# Designing a nanobody against a Nab N-terminal domain

The target is an arthropod Nab N-terminal domain-containing protein.

Target sequence: MTSIPGNEAELQLYRVMQRASLLAYYDTLLEMGGDDLQQLCEAGEEEFLEIMALVGMANKPLHVRRMQKALQEWFNNPGE

Starting nanobody, numbered sequentially along the chain: QVQLQESGGGLVQAGDSLRLSCAASGRTSSIYTMGWFRQAPGKEREFVAASIRSTFYRDSVKGRFTISRNNAKNTVYLQMNSLKPEDTAVYYCVASLVRKGWRLFKTSYYDYWGQGTQVTVSS

Here is the predicted structure of the unmutated complex.
């Protein structure tokens, strides 16, 4: 069961991951400090892949690509 | 003001196990993340593992090392199984008081560092 977002930053992460069909990773990302989507979008490629490895996504390259795309879409049109 | 004290290092043969311990003292009620870095001679410190509620590992130790934490004792442990000569390093206990974003693998994430304990794995 996925945690319920308790503030706007958590909700934004939730929605990004929901659109990417990656909610299975939501609690782990949130625990790491992942409610700051702007910081995640500002990560370089090597650093982003390290984060994806830490949350257990690196062995699933299509999941990583969906996350990248969802983050780019959020960055280009931040909102609820 | 947190102090970290490691113990449990030593000399072992490849394939052996070791268990490191790190006790935190001081303002320990605020500790959010505890973990381990290591540094081999001539190399930079590298991330090994971290514990919040979940656990996080560098890829090269996954399946061999297990981090665990006893919050009542403010102690973190690193169980190291199937040790390889490549694991030879000084192992440092680390802690951060707050969630600082995504970069658990960076030294700058951690405000508190222990003195280090030597782990040597001979072939």
């Amino acid at each position: 069961m996925t945690s319920i977002p308790g503030n706007e930053a958590e909700l934004q992460l939730y929605r990004v991951m929901q659109r990417a069909s990656l909610l299975a990773y939501y609690d782990t990302l949130l625990e790491m400090g992942g409610d700051d989507l702007q910081q995640l979008c500002e990560a370089g490629e090597e650093e982003f892949l390290e984060i994806m490895a830490l949350v257990g996504m690196a062995n699933k390259p299509l999941h990583v690509r969906r996350m990248q795309k969802a983050l780019q879409e959020w960055f280009n049109n931040p909102g609820e | 003001q947190v102090q970290l004290q490691e113990s449990g290092g030593g000399l072992v043969q490849a394939g052996d196990s070791l268990r490191l311990s790190c006790a935190a003292s001081g303002r320990t009620s605020s500790i959010y993340t505890m973990g381990w870095f290591r540094q081999a001679p001539g190399k930079e410190r590298e991330f090994v593992a971290a514990s919040i509620r979940s656990t996080f590992y560098r890829d090269s130790v996954k399946g061999r090392f297990t981090i665990s934490r006893n919050n009542a004792k403010n102690t973190v442990y690193l169980q190291m199984n199937s040790l390889k000569p490549e694991d030879t390093a000084v192992y440092y206990c680390v802690a951060s008081l707050v969630r600082k974003g995504w970069r658990l693998f960076k030294t700058s994430y951690y405000d508190y560092w222990g003195q280090g304990t030597q782990v040597t794995v001979s072939s």

All structures and outcomes here come from computational prediction, and none has been tested experimentally.

## Trial 1: I52→R, S54→A and R103→H

In the binder's CDR2 loop, I52 rests against the target's E31, and S54 hydrogen-bonds to that residue. In CDR3, R103 forms a salt bridge with the target's E47.

Together, these mutations are predicted to impair binding, and the starting design stays. No reliable binding pose emerges. Losing the serine hydroxyl or weakening the charge pairing with E47 could be responsible, as could the bulk of R52.

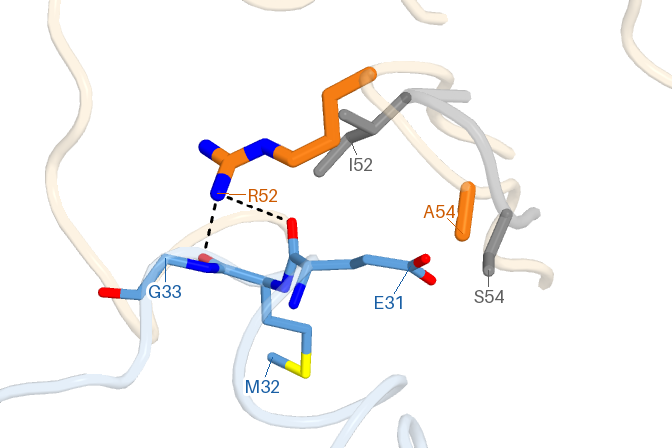
Binder mutations I52→R and S54→A near target E31, M32 and G33, with old side chains gray, new ones orange and target residues blue. Here and below, any dashes link polar atoms that lie close in one sampled model; the discussion ignores those that don't recur across predictions.

## Trial 2: S54→G

This mutation removes the side chain of the binder's S54, a hydrogen-bonding partner of the target's helical residue E31.

The variant is predicted to bind more weakly and is dropped. Its position on the target is uncertain. Glycine lacks a hydroxyl and makes a loop more flexible, and either change might loosen CDR2 in this design.

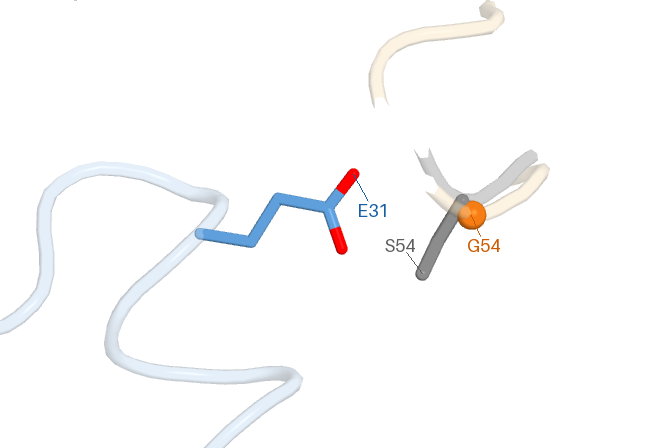
Binder mutation S54→G beside target E31.

## Trial 3: R99→S

The binder's R99, in CDR3, hydrogen-bonds to the backbone of target L30, lies against M32 and G33, and forms a salt bridge with D35.

Shortening it to serine is predicted to be harmless but brings no real gain, so arginine stays. S99 only grazes target M32, G33 and G34. The salt bridge seems dispensable, perhaps because its attraction barely repays the cost of immobilizing a long side chain and displacing water.

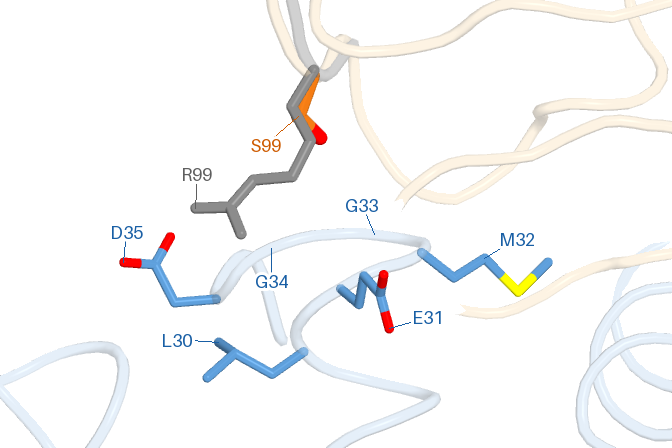
Binder mutation R99→S beside target L30 through D35.

## Trial 4: F56→R, W102→M and Y109→T

The binder's F56, in CDR2, sits against target T28, M32 and L54. In CDR3, W102 contacts L29, G33, G34, Q39, L40 and I51, with hydrogen bonds to Q39 and the D36 backbone. Y109 only brushes M32.

The combination is predicted to be harmful and is discarded. The model cannot place it with confidence. Removing aromatic rings from largely hydrophobic surroundings is a plausible cause, though no single mutation can be blamed.

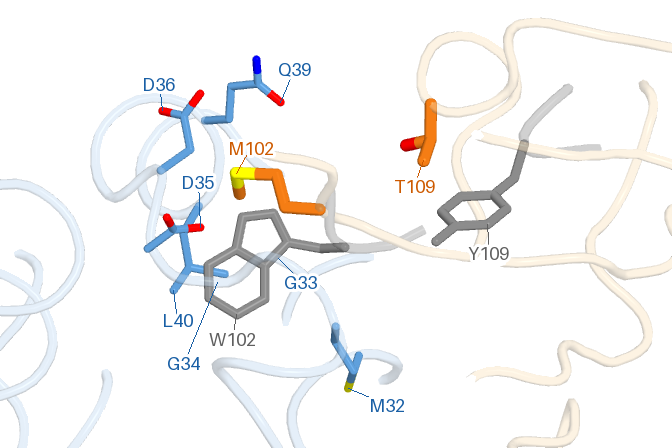
Binder mutations W102→M and Y109→T, with target M32 through D36, Q39 and L40.

## Trial 5: G101→L

The binder's G101, in CDR3, makes faint contact with target M32, G33 and Q39.

Leucine here is predicted to impair binding, so glycine is kept. There is no dependable pose to inspect. The side chain may not fit, or the loop may need a backbone shape that glycine adopts more easily.

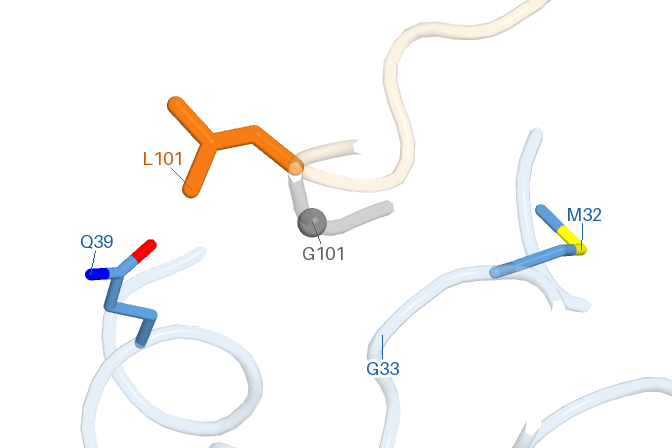
Binder mutation G101→L near target M32, G33 and Q39.

## Trial 6: W102→F and L104→I

Both positions lie in CDR3. The binder's W102 spans the target surface from L29 to L40 and I51 and hydrogen-bonds to the D36 backbone, while L104 leans on M32.

This pair is predicted to improve binding and becomes the best design so far. F102 rests against target M32, Q39, L40 and I51, and its backbone hydrogen-bonds to that of M32, while the bonds to D36 and Q39 disappear. I104 keeps the M32 contact, but the binder's R99 loses it. The smaller ring may settle more comfortably, or isoleucine's branching may steady the loop; their contributions cannot be separated.

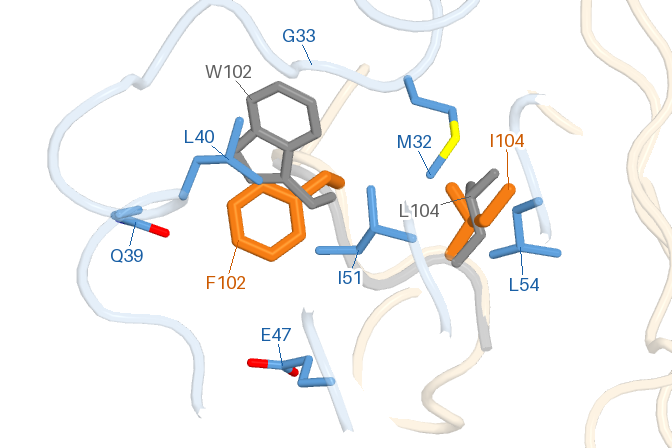
Binder mutations W102→F and L104→I, with target M32, G33, Q39, L40, E47, I51 and L54.

## Trial 7: I52→A

Alanine trims the binder's I52, which lies against target E31, to a methyl group.

The design is predicted to bind far more weakly and is rejected. No convincing pose remains. So large an effect from a modest contact suggests that the branched side chain also supports the shape of CDR2.

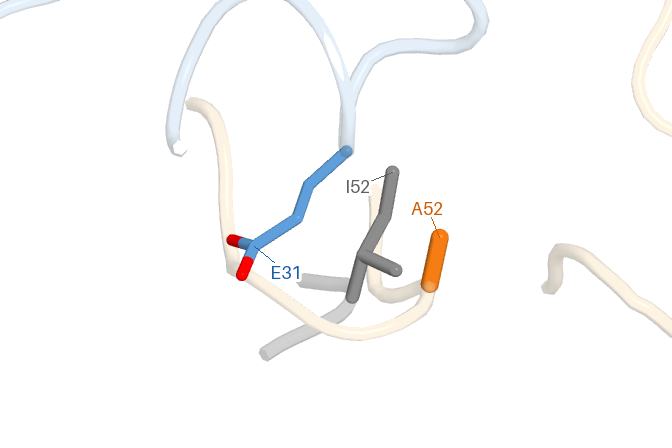
Binder mutation I52→A beside target E31.

## Trial 8: R99→Y

The binder's R99 still bonds to the backbone of target L30, touches G33 and pairs with D35.

Tyrosine is predicted to be very harmful and is not adopted. The binding pose becomes uncertain. Since serine is tolerated in the starting design, the lost salt bridge is an unlikely explanation. More probably, a broad, rigid ring does not fit where a flexible arginine can.

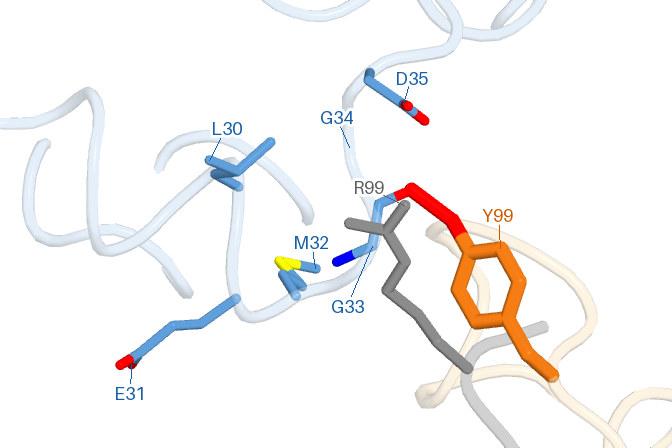
Binder mutation R99→Y beside target L30 through D35.

## Trial 9: R103→Y

In the best design so far, the binder's R103 hydrogen-bonds to target Q39 and forms a salt bridge with E47.

The mutation is predicted to be helpful and is carried forward. Y103 lies against target Q39, A43, E47 and I51 and hydrogen-bonds to E47. Its neighbor F102 gains contact with L29 and exchanges its backbone bond to M32 for one to Q39. The binder's R99 regains M32, while framework residue F47 leaves target L54.

Tyrosine probably suits this mixed surface because its ring covers nonpolar atoms while its hydroxyl can still engage the glutamate.

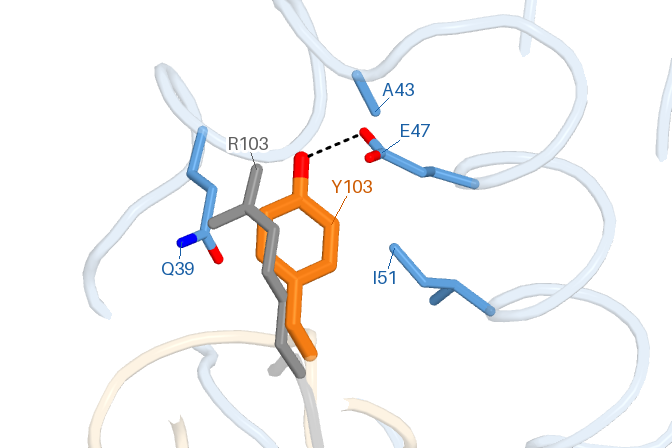
Binder mutation R103→Y with target Q39, A43, E47 and I51.

## Trial 10: I52→V

Valine shortens the binder's I52, next to target E31, by one carbon while keeping its branch.

Predicted binding is essentially unchanged, and isoleucine stays. V52 only skims target E31 and M32. The binder's S54 now leans on E31, while Y32, R53 and S54 each lose a hydrogen bond to it. Those bonds appear expendable here, and the contrast with alanine suggests that a branched hydrophobic side chain is what position 52 needs.

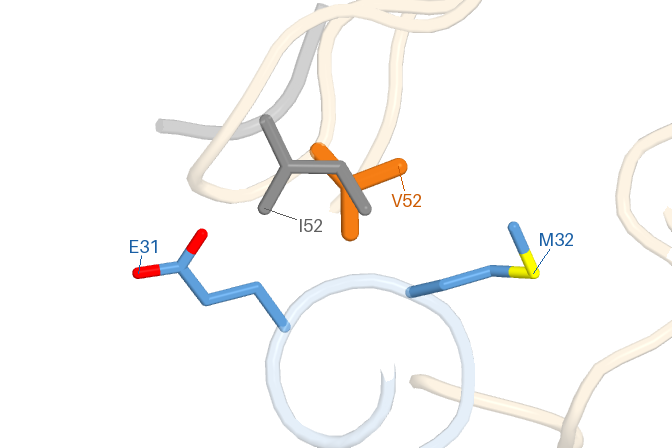
Binder mutation I52→V near target E31 and M32.

## Trial 11: F102→W and Y103→G

The binder's F102 contacts target L29, M32, G33, G34, L40 and I51, and its backbone bonds to Q39. Y103 covers Q39, A43, E47 and I51.

These mutations are predicted to impair binding severely, and neither is kept. W102 makes broad contact and recovers its bond to the D36 backbone, but G103 has no lasting contact with the target. In the binder's framework, F47 returns to target L54 and K62 bonds to the A53 backbone. Losing the tyrosine's packing probably outweighs these gains, although tryptophan may share the blame.

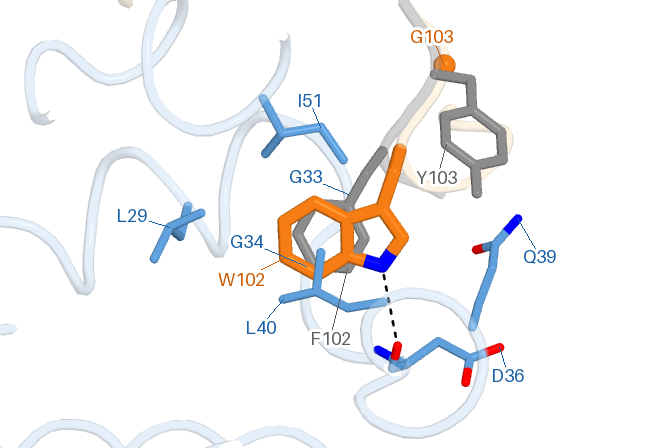
Binder mutations F102→W and Y103→G, with target L29, G33, G34, D36, Q39, L40 and I51.

## Trial 12: I52→R, I104→V and F105→N

The binder's I52 touches target E31, and I104 contacts M32 and L54. F105, also in CDR3, lies along the target helix bearing E47, E50, I51 and L54.

Much weaker binding is predicted, so the best design so far stands. The variant finds no trustworthy pose. Small, polar asparagine would cover I51 and L54 poorly, but arginine at 52 and the shorter valine at 104 could also contribute.

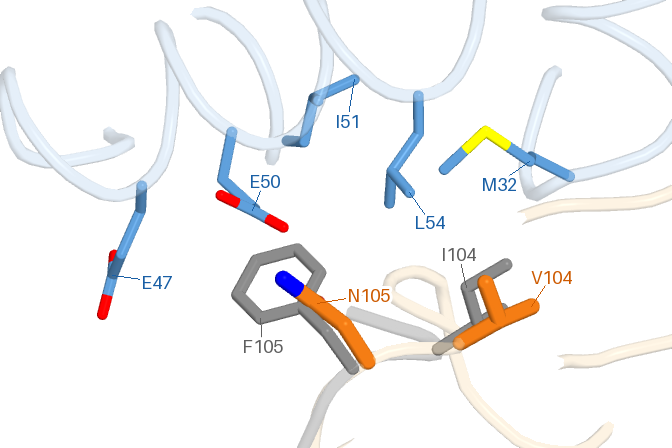
Binder mutations F105→N and I104→V, laid onto the earlier design's pose, with target M32, E47, E50, I51 and L54.

## Trial 13: K100→R

The binder's K100, in CDR3, makes only glancing contact with target Q39. Arginine preserves its positive charge.

The swap is predicted to be harmful, and lysine is retained. R100 touches Q39 just as lightly, so the contacts do not explain the result.

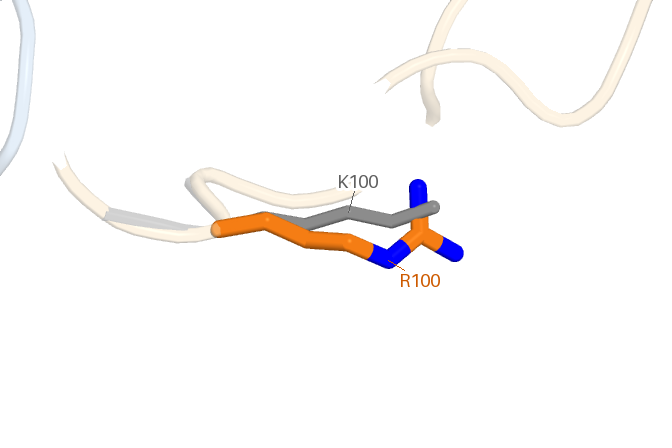
Binder mutation K100→R, with no target residue close enough to be drawn.

## Trial 14: I52→V, S54→G and R99→N

In CDR2, the binder's I52 rests on target E31 and S54 hydrogen-bonds to it. In CDR3, R99 contacts L30, M32, G33 and D35.

The variant is predicted to bind more tightly and becomes the best design so far. All the new residues touch the target lightly: V52 at E31 and M32, G54 at E31, and N99 at G33 and G34. The binder's Y32 loses its bond to E31, but R53 now bonds to E31 backbone to backbone, F56 gains contact with it, and the K100 backbone bonds to Q39.

Smaller side chains may let the loops settle differently, though no one mutation can take the credit. S54→G alone is predicted to harm the starting design, so its effect seems to depend on the surrounding sequence.

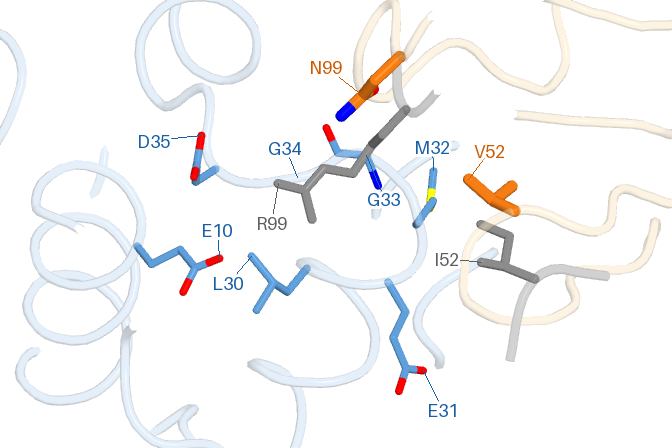
Binder mutations R99→N and I52→V, with target E10 and L30 through D35.

## Trial 15: R53→I, I104→Y and F105→Q

The binder's R53 lies against target E31 and bonds to its backbone. I104 touches M32, and F105 covers E47, E50, I51 and L54.

This set is predicted to be highly harmful and is left behind. Its pose is unresolved. As in trial 12, a polar residue replaces F105, which suggests that the ring matters. However, tyrosine could crowd position 104, and isoleucine removes a positive charge beside E31.

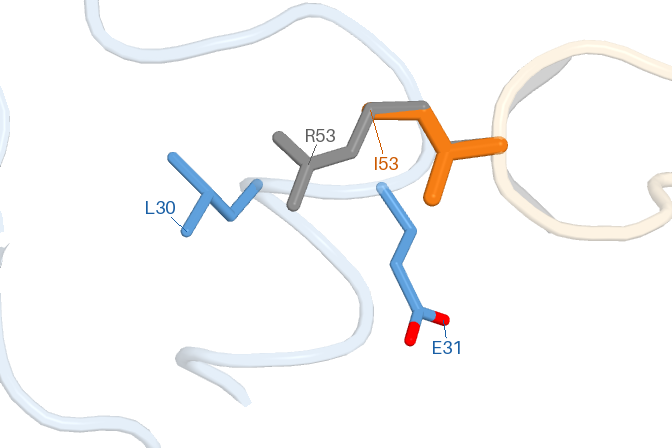
Binder mutation R53→I, laid onto the earlier design's pose, near target L30 and E31.

## Trial 16: V52→T, R53→V and F102→W

The binder's V52 brushes target E31 and M32, while R53 both touches and bonds to E31. F102 contacts L29, G33, G34, D36, L40 and I51, with a backbone bond to Q39.

The mutations are predicted to impair binding and are not carried forward. T52 remains a light contact, and V53 touches E31 without the backbone bond. W102 spreads further and bonds to the L29 backbone, while Y103 gains a bond to the Q39 backbone. A weaker hold by CDR2 or a poorer fit of the larger ring may offset these additions.

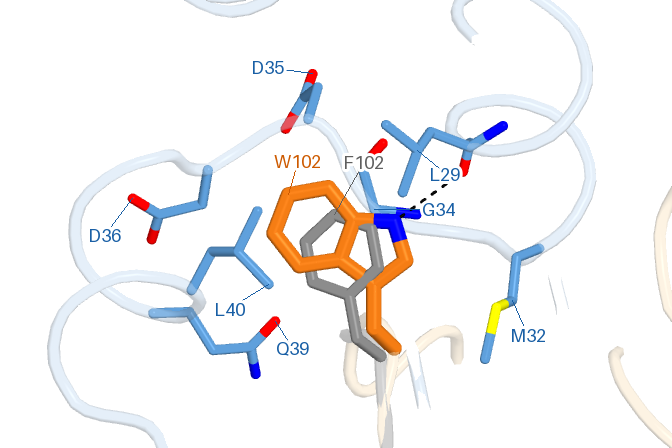
Binder mutation F102→W with target L29, M32, G34, D35, D36, Q39 and L40.

## Trial 17: N99→W, G101→I and F102→L

In CDR3, the binder's N99 grazes target G33 and G34, and G101 grazes M32, G33 and Q39. F102 fills the site lined by L29, L40 and I51.

The result is predicted to bind much more weakly and is set aside. No credible pose is found. Bulk at 99 and 101 echoes trials 8 and 5, and leucine removes the ring at 102, so several causes are plausible.

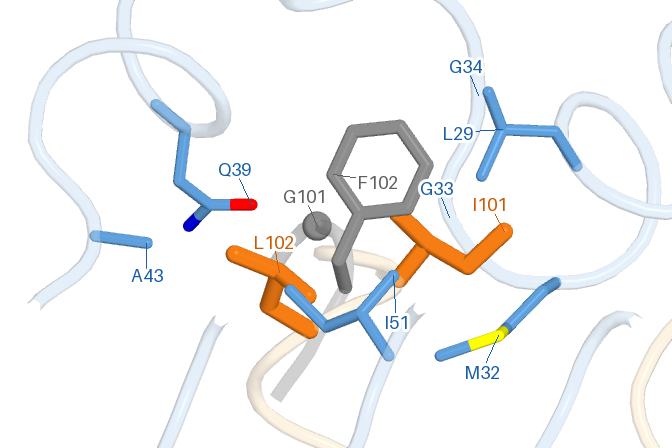
Binder mutations F102→L and G101→I, laid onto the earlier design's pose, with target L29, M32, G33, G34, Q39, A43 and I51.

## The final design and what the target favors

The best design overall comes from trial 14 and carries I52→V, S54→G, R99→N, W102→F, R103→Y and L104→I. It is predicted to bind far more tightly than the start, with a confidently modelled interface.

Final sequence: QVQLQESGGGLVQAGDSLRLSCAASGRTSSIYTMGWFRQAPGKEREFVAASVRGTFYRDSVKGRFTISRNNAKNTVYLQMNSLKPEDTAVYYCVASLVNKGFYIFKTSYYDYWGQGTQVTVSS

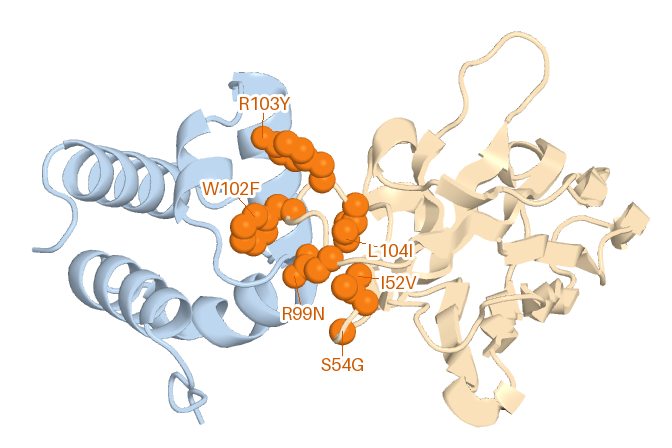
The final complex, with the target pale blue, the binder pale orange and side chains that differ from the start shown as orange spheres.

The predictions favor a hydrophobic, largely aromatic CDR3 against this mostly helical site. The binder's F102 sits by target L29, L40 and I51, Y103 covers Q39, A43, E47 and I51, I104 meets M32, and F105 lies over I51 and L54. Tyrosine at 103 has the clearest support, since it is tested alone. The backbones of binder K100 and F102 bond to target Q39, and K106 forms a salt bridge with E47.

In CDR2, the favored arrangement has the binder's R53 against target E31 and F56 over T28, E31 and M32. Position 52 appears to need isoleucine or valine, and glycine at 54 is supported only in the final combination. In CDR3, position 99 accepts a small polar residue, while 100 and 101 are best left as lysine and glycine.

The predictions argue against alanine at binder position 52, large rings at 99 and bulk at 101. With less certainty, because those mutations come in groups, they also disfavor arginine at 52 and removing the rings at 56, 102, 103 and 105. Overall, well-fitted packing appears to matter more to this target than an extra salt bridge or hydrogen bond.